The target is monothiol glutaredoxin-S5 from Pentapetalae.

Target sequence: MENLQKMISEKSVVIFSKNSCCMSHTIKTLFLDFGVNPTIYELDEINIGREIEQALAQLGCSPTVPVVFIGGQLVGGANQVMSLHLNRSLVPMLKRAGALWL

Starting nanobody sequence: QVQLVESGGGSVQPGESLRLSCQASGRSVSLLTTAWYRQAPGKQRELVARIFNFGYTDYGDSAWGRFTISRDNTRNTVYLQMTSLNVEDTAVYYCNGNGWDHYDGYYAYFYWGRGTQVTVSS

Folding the sequences together gives this model.
């Protein structure tokens, strides 16, 4: 849990993913279209990947990736990001997190 | 120190309703993204309902259409209104808060209540 809290606190947009997951590309592209460069951790490539997966499971996110955090706030997976976008809440959330300055 | 205290759990029959309360202290609920999770025996914890600090709400698949989350800033309390309960809703329900610690820097924290038992049986 401490490593998860540090990782999501240090960057405005954080995505946990695996290289085996194609849905992460879609979410990555969406943020890049806004001019936002997300910080992406590939859990299958990092030494603490299993520790992070266990922490995410405590938040109801196991075993599904991607998992998105914006400004330290859990958003969830692709469906939740898209729902916020369609409700016009995603851009304001990005602005409050300092990820988007226009 | 942020504390979350759940109440309103109990035993009911299928088809009945319950309202759960999550009282926050140490921070305004308007500054927290507050969620209800549940965990049945032998199952993983799952999201039931969430209200973001900016007011947007979303629901887990098991709750959609039957449960409503709401927030009362005056009472510093978040509610989960549950209707049309069935036996599969039997679980411990937990209040969760996602917010920032203002001491010595900015950290995203997850605050958990102790849980309240909901039992649905005939």
């Amino acid at each position: 849990m401490e490593n998860l809290q540090k990782m999501i606190s240090e960057k405005s947009v954080v995505i946990f993913s695996k290289n085996s997951c194609c849905m992460s590309h879609t979410i990555k592209t969406l943020f890049l279209d806004f001019g936002v460069n997300p910080t992406i951790y590939e859990l299958d490539e990092i030494n603490i990947g299993r520790e992070i997966e266990q922490a995410l499971a405590q938040l109801g996110c196991s075993p599904t990736v991607p998992v998105v955090f914006i400004g330290g706030q859990l958003v969830g997976g692709a469906n939740q990001v898209m729902s916020l976008h369609l409700n016009r809440s995603l851009v304001p959330m990005l602005k409050r997190a300092g990820a988007l300055w226009l | 120190q942020v504390q979350l205290v759940e109440s309103g759990g109990g035993s009911v029959q299928p088809g009945e309703s319950l309202r759960l309360s999550c009282q926050a202290s140490g921070r305004s609920v308007s500054l927290l993204t507050t969620a209800w999770y549940r965990q049945a025996p032998g199952k993983q914890r799952e999201l039931v309902a969430r209200i973001f600090n900016f007011g947007y709400t979303d629901y887990g698949d098991s709750a959609w259409g039957r449960f409503t989350i709401s927030r009362d800033n005056t009472r510093n309390t978040v509610y989960l209104q549950m209707t049309s309960l069935n036996v599969e809703d039997t679980a411990v329900y937990y209040c969760n808060g996602n917010g920032w610690d203002h001491y010595d820097g900015y950290y995203a924290y997850f605050y958990w209540g102790r849980g309240t038992q909901v039992t649905v049986s005939s």

All structures and binding outcomes described here were computed, not measured.

## Variant 1: N98->E

The change N98->E in the binder's CDR3 (numbered sequentially along the chain) was predicted to be severely damaging. In the starting design, N98 hydrogen-bonded to the backbone of target G72 and L74, lay against target Q73, and bonded to Q73 through its own backbone. With glutamate, the binder could not be placed reliably. Glutamate is longer and charged, and lacks the hydrogen-bond donor of an amide, so it probably suited this stretch of backbone poorly.

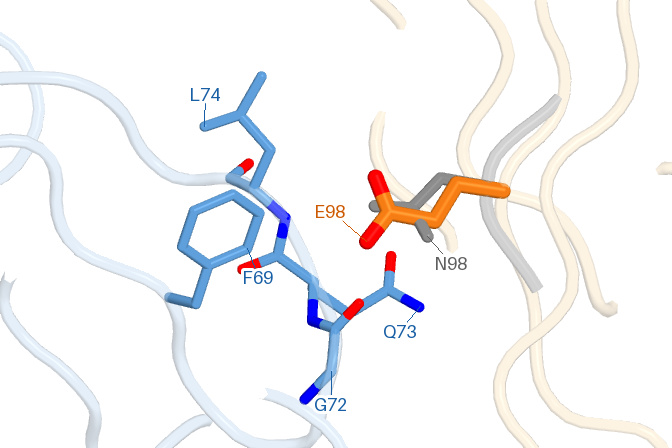
N98->E laid onto the earlier pose, with the old side chain gray, the new one orange, and target F69, G72, Q73 and L74 blue. The close-ups each come from a single predicted structure, whose polar contacts are dashed; only those that persist from model to model count as bonds in the text.

## Variant 2: N98->E and W100->P

Pairing N98->E with W100->P scored far below the starting design. W100, also in CDR3, had rested on target G71 and G72 and hydrogen-bonded to the G71 backbone. No dependable pose emerged. Since N98->E was already so damaging alone, the proline's own effect could not be judged.

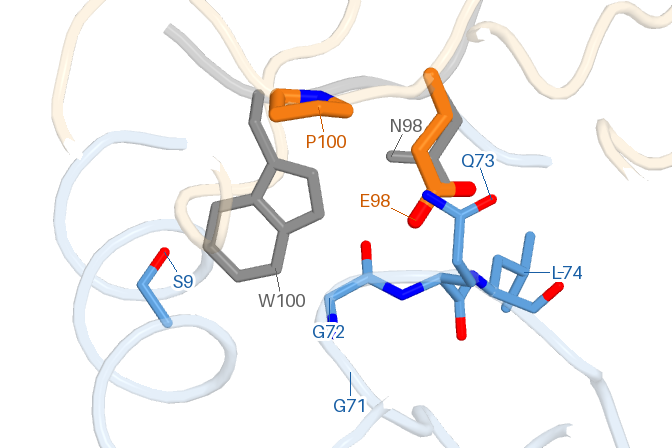
N98->E and W100->P laid onto the earlier pose, near target S9, G71, G72, Q73 and L74.

## Variant 3: Y56->L and Y109->P

Together, Y56->L in CDR2 and Y109->P in CDR3 were predicted to be highly damaging. Y56 had leaned on target L84 and N87, while Y109 only grazed target Q5. The variant's placement was uncertain. Leucine offers less surface than tyrosine, and proline restricts a loop's backbone, so either change could have been responsible.

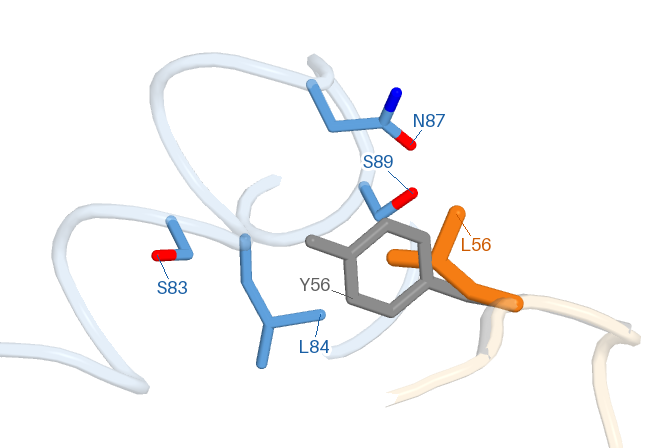
Y56->L laid onto the earlier pose, beside target S83, L84, N87 and S89.

## Variant 4: Y107->Q

The CDR3 change Y107->Q scored below the starting design. The tyrosine had packed against target S9, which the glutamine hardly reached. A flexible, polar side chain may have had less tendency to settle against this helix.

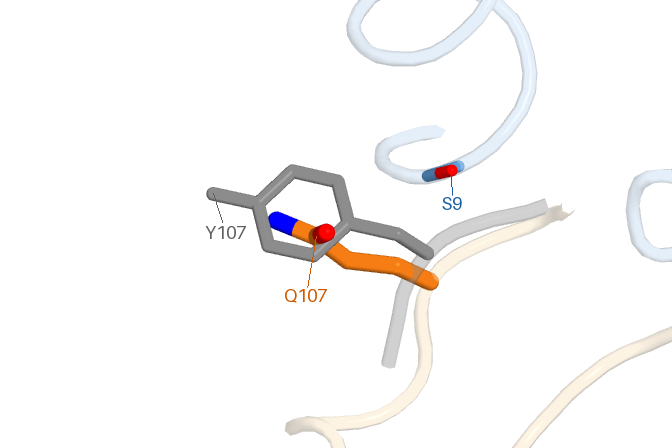
Y107->Q beside target S9.

## Variant 5: T33->P

In CDR1, T33->P was predicted to be damaging. Threonine had hydrogen-bonded to target Q73. Proline still touched Q73 but had no hydroxyl to offer, which suggested that contact alone did not replace the polar interaction.

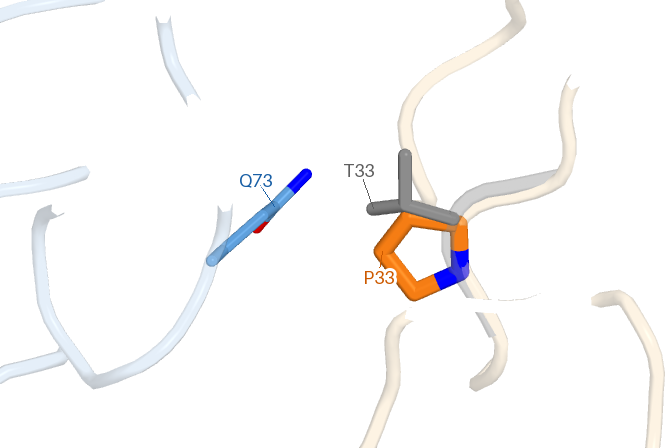
T33->P next to target Q73.

## Variant 6: F52->L

With F52->L in CDR2, the variant scored far below the starting design. F52 had sat against target M93, a favorable kind of pairing between an aromatic ring and methionine. The leucine variant had no trustworthy pose. As leucine is also hydrophobic, the ring's size or flat shape probably mattered.

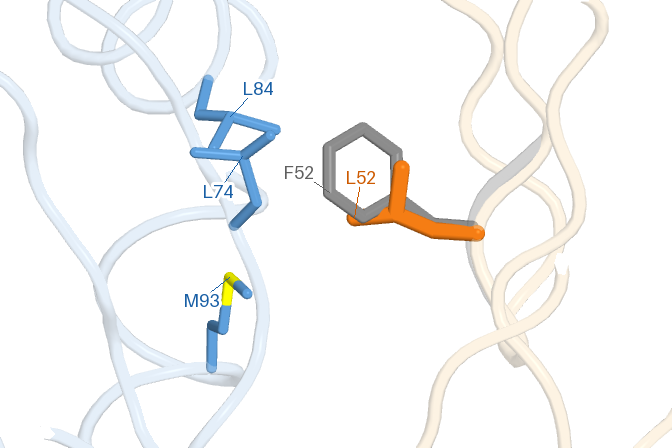
F52->L laid onto the earlier pose, with target L74, L84 and M93.

## Variant 7: H102->E

H102->E in CDR3 was predicted to be advantageous, and this variant became the best design so far. Neither histidine nor glutamate kept a consistent contact with the target, so the contacts did not explain the gain. An effect on overall charge or loop shape was possible. E102 was carried forward.

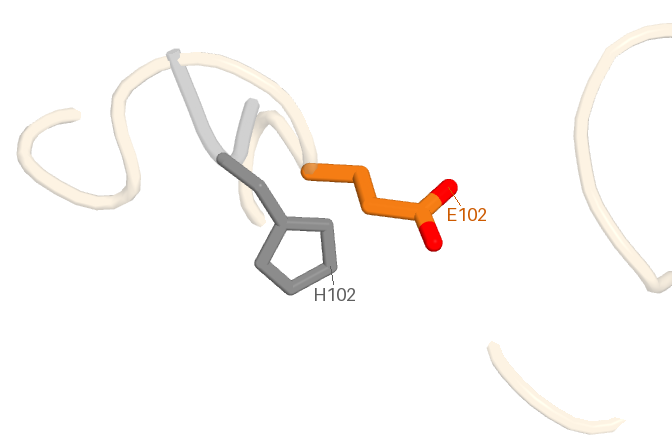
H102->E, with no target residue near enough to be drawn.

## Variant 8: N98->S

N98->S scored far below the best design so far. The binder, previously held against target G72, Q73 and L74 by the asparagine, could no longer be positioned with confidence. Serine is polar and uncharged, but its short hydroxyl side chain probably could not span the backbone groups that the amide reached.

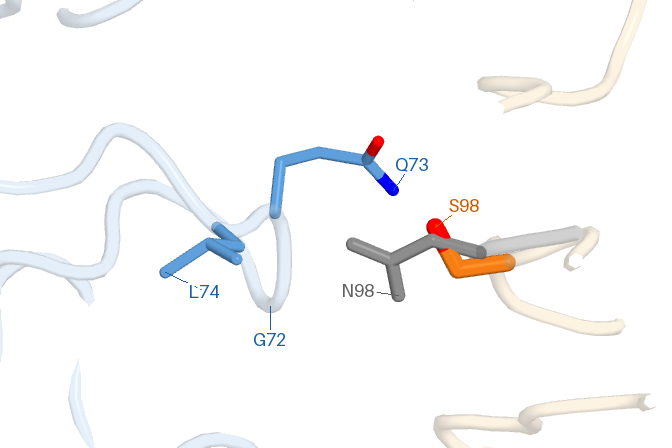
N98->S laid onto the earlier pose, facing target G72, Q73 and L74.

## Variant 9: A108->P

The prediction for A108->P in CDR3 was strongly damaging. Alanine had nestled against target G72 and hydrogen-bonded through its backbone to target S9. Proline packed against target I8, S9 and G72, but the hydrogen bond disappeared. Proline has no backbone NH and limits the shapes a loop can adopt, costs that apparently outweighed the added packing.

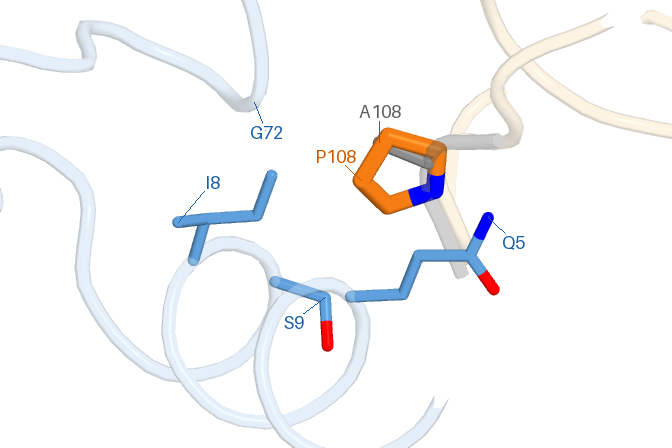
A108->P among target Q5, I8, S9 and G72.

## Variant 10: N53->D and Y107->L

The combination of N53->D in CDR2 and Y107->L in CDR3 scored above the best design so far, and both changes were kept. N53 had made no lasting target contact, whereas the negatively charged D53 formed a salt bridge with target R96. Y107, which lay against target K6 in the preceding design, gave way to a leucine that only brushed target S9. The salt bridge was a plausible source of the gain, but neither change was tried alone.

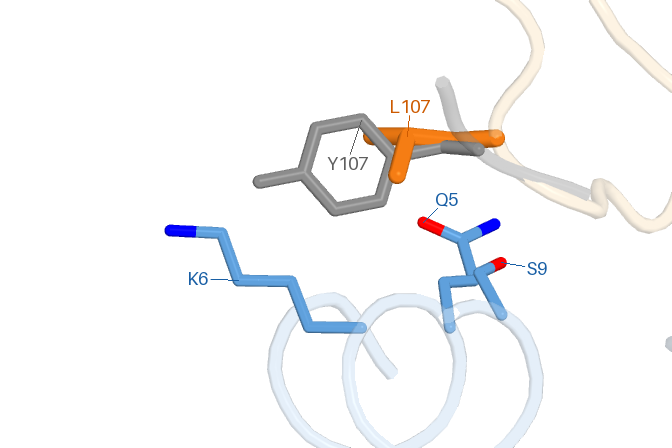
Y107->L near target Q5, K6 and S9.

## Variant 11: N96->E

N96->E in the binder's CDR3 was predicted to be tolerated, scoring about level with the best design so far, and was not kept. Both side chains merely skimmed target L59, so there was probably little to disturb. Elsewhere, hydrogen bonds appeared between binder D53 and target Q73, and between the binder's A108 backbone and target Q5, without a net benefit.

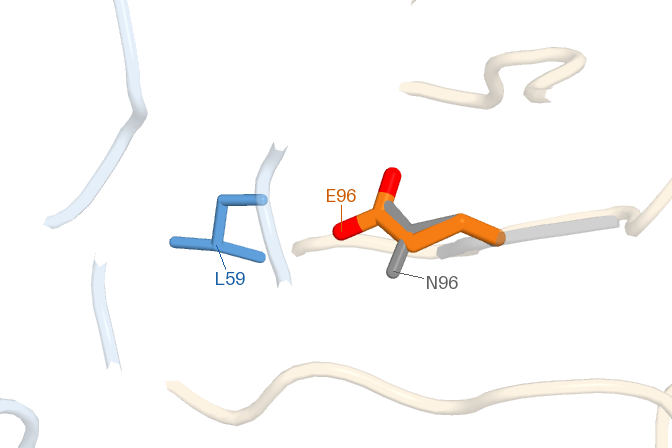
N96->E beside target L59.

## Variant 12: N98->Y

N98->Y was predicted to be very damaging. In place of the asparagine's well-defined bonds to target G72, Q73 and L74, there was no convincing bound arrangement. A bulky ring probably could not reproduce the amide's geometry. Charged, small and aromatic replacements had now all fared badly, pointing to a specific need for asparagine.

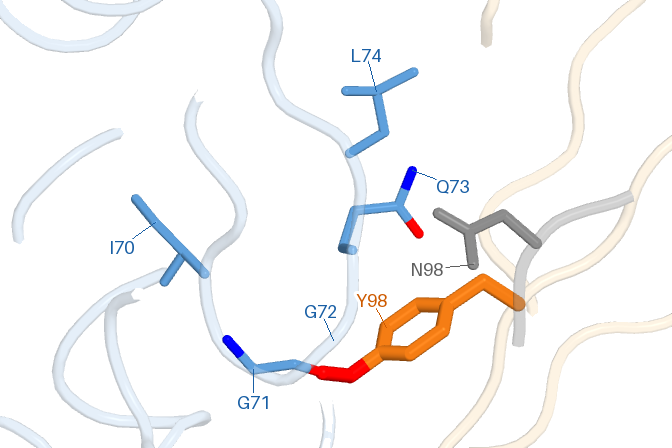
N98->Y with target I70, G71, G72, Q73 and L74.

## Variant 13: R50->M and F110->L

A variant carrying R50->M in CDR2 and F110->L in CDR3 scored far below the best design so far. R50 had hydrogen-bonded to the backbone of target L74 and V75, and F110 had covered a hydrophobic patch of target I8, L59 and F69. The new pose was unreliable. Methionine cannot donate arginine's hydrogen bonds and leucine is smaller than phenylalanine, but their effects could not be separated.

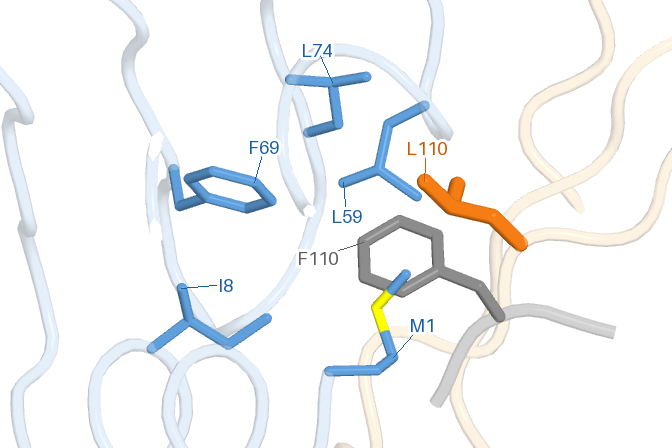
F110->L among target M1, I8, L59, F69 and L74.

## Variant 14: W100->F and F110->L

Making W100->F alongside F110->L was predicted to be damaging. W100 had contacted target S9 and G71, while F100 reached only G71. L110 retained target L59 but lost I8 and F69, and a new contact between binder W112 and target L59 did not compensate. Both smaller side chains covered less of the target, so either may have contributed.

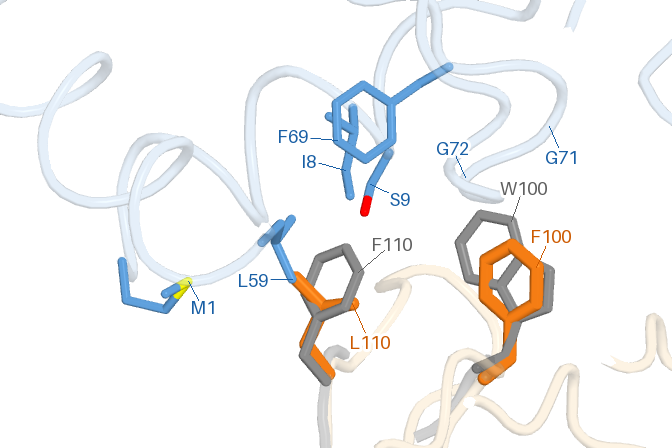
W100->F and F110->L with target M1, I8, S9, L59, F69, G71 and G72.

## Variant 15: Y106->S

Y106->S in CDR3 scored above the best design so far and was carried forward. The tyrosine had no stable target contact, and the serine only just met target S9. The larger differences lay nearby: binder L107 now packed against target Q5 and K6, and the binder's A108 backbone bonded to Q5. Meanwhile, binder W100 lost target S9 and binder F110 lost target F69. The smaller residue may have let the loop settle more favorably along the target's first helix.

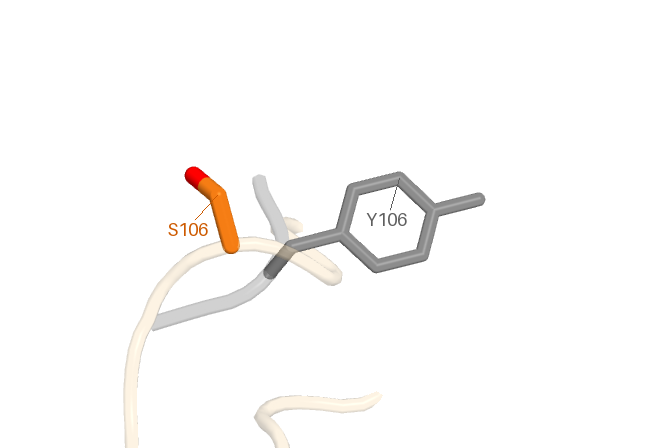
Y106->S, with no target residue close enough to be shown.

## Variant 16: Y109->W

Y109->W was predicted to be tolerated, with no clear gain, so tyrosine stayed. Either ring rested on target Q5. Binder F52 picked up contact with target M93, while the binder's A108 backbone lost its bond to Q5. The larger ring seemed to do much the same job as the smaller one.

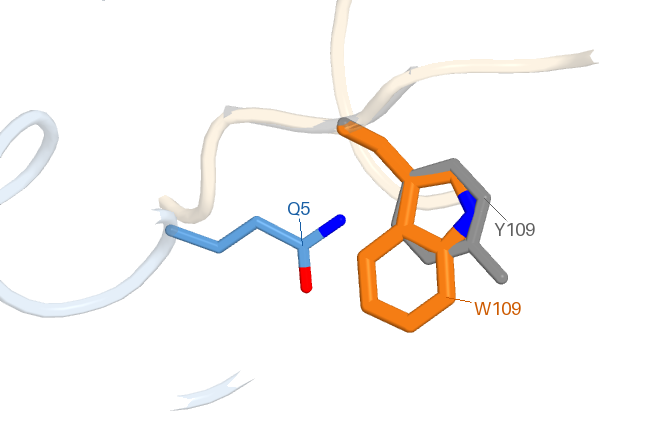
Y109->W against target Q5.

## Variant 17: N96->V

N96->V scored about the same as the best design so far and was not adopted. The asparagine's faint contact with target L59 vanished. Binder R45 gained a hydrogen bond to the backbone of target Q58, and binder W112 packed against Q58. In exchange, binder A108 lost its bond to target Q5, and binder F110 lost target M1 and Q5. As with glutamate, the result suggested that binder position 96 contributed little.

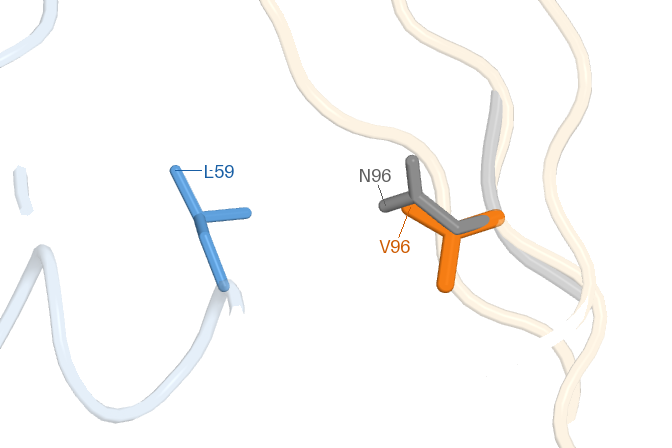
N96->V near target L59.

## Variant 18: N98->S

Tried again, now in the design carrying D53, E102, S106 and L107, N98->S was predicted to be severely damaging. Serine made only glancing contact with target Q73, and the hydrogen bonds to G72, Q73 and L74 were gone. Binder Y109 also lost its packing against target Q5. This supported the inference that the asparagine anchored the loop, a role the intervening changes had not made dispensable.

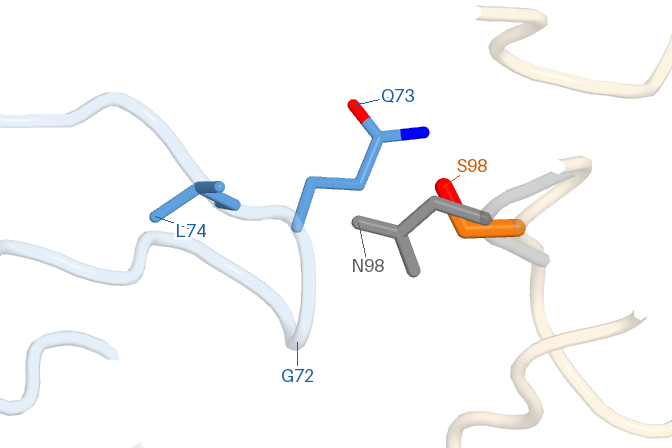
N98->S beside target G72, Q73 and L74.

## Variant 19: F52->T

F52->T scored far below the best design so far. Here the phenylalanine had lain against target L84, whereas threonine made no persistent contact. Binder F54 traded target S89 for R96, binder R50 lost its bond to the target L74 backbone, and binder Y109 lost target Q5. Taken with F52->L, this suggested that the ring both filled space at the interface and supported its neighbors.

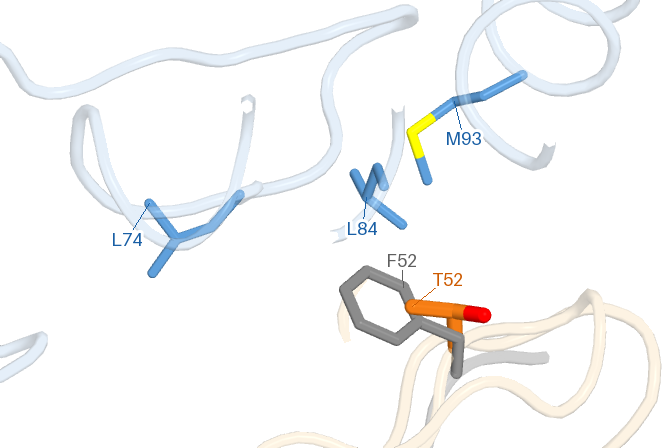
F52->T with target L74, L84 and M93.

## The resulting design

The best design overall was variant 15, which carried N53->D, H102->E, Y106->S and Y107->L. It scored far above the starting design, and its interface was predicted with confidence.

Final sequence: QVQLVESGGGSVQPGESLRLSCQASGRSVSLLTTAWYRQAPGKQRELVARIFDFGYTDYGDSAWGRFTISRDNTRNTVYLQMTSLNVEDTAVYYCNGNGWDEYDGSLAYFYWGRGTQVTVSS

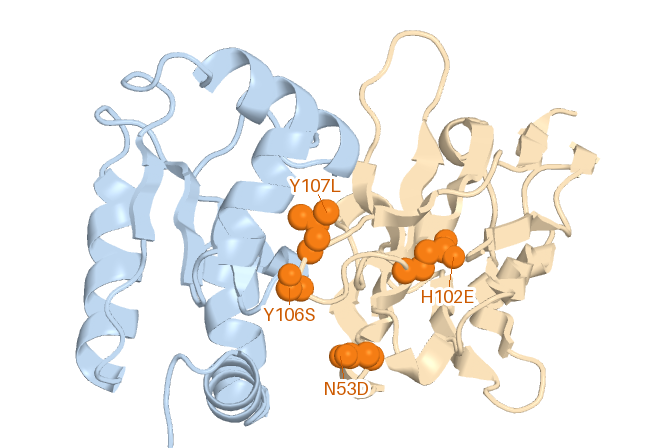
The whole final complex, with the target pale blue, the binder pale orange, and side chains that differ from the start as orange spheres.

## What this target wants from a binder

The predictions favored precise hydrogen bonding along target G72 to V75. The clearest requirement was asparagine at binder position 98, supported by a hydroxyl at position 33 facing target Q73. Binder R50 also bonded to this backbone, although it was never changed alone.

Around that polar center, the predictions favored aromatic side chains, most clearly binder F52 near target L84 and M93. Binder Y56, W100 and F110 also provided packing, but were changed only in combinations. Binder Y37, against target L59, and F54, against target S89 and M93, went untested. Along the target's first helix, alanine at binder position 108 kept a backbone hydrogen bond available, and either tyrosine or tryptophan served at 109.

Predicted gains came at the edges: aspartate at binder position 53, facing target R96, together with leucine at 107, as well as glutamate at 102 and serine at 106, both probably acting indirectly. Binder position 96 accepted glutamate or valine. The predictions argued against replacing N98, shrinking F52, putting glutamine at 107, or introducing proline at 33 or 108, where it cost a hydrogen bond.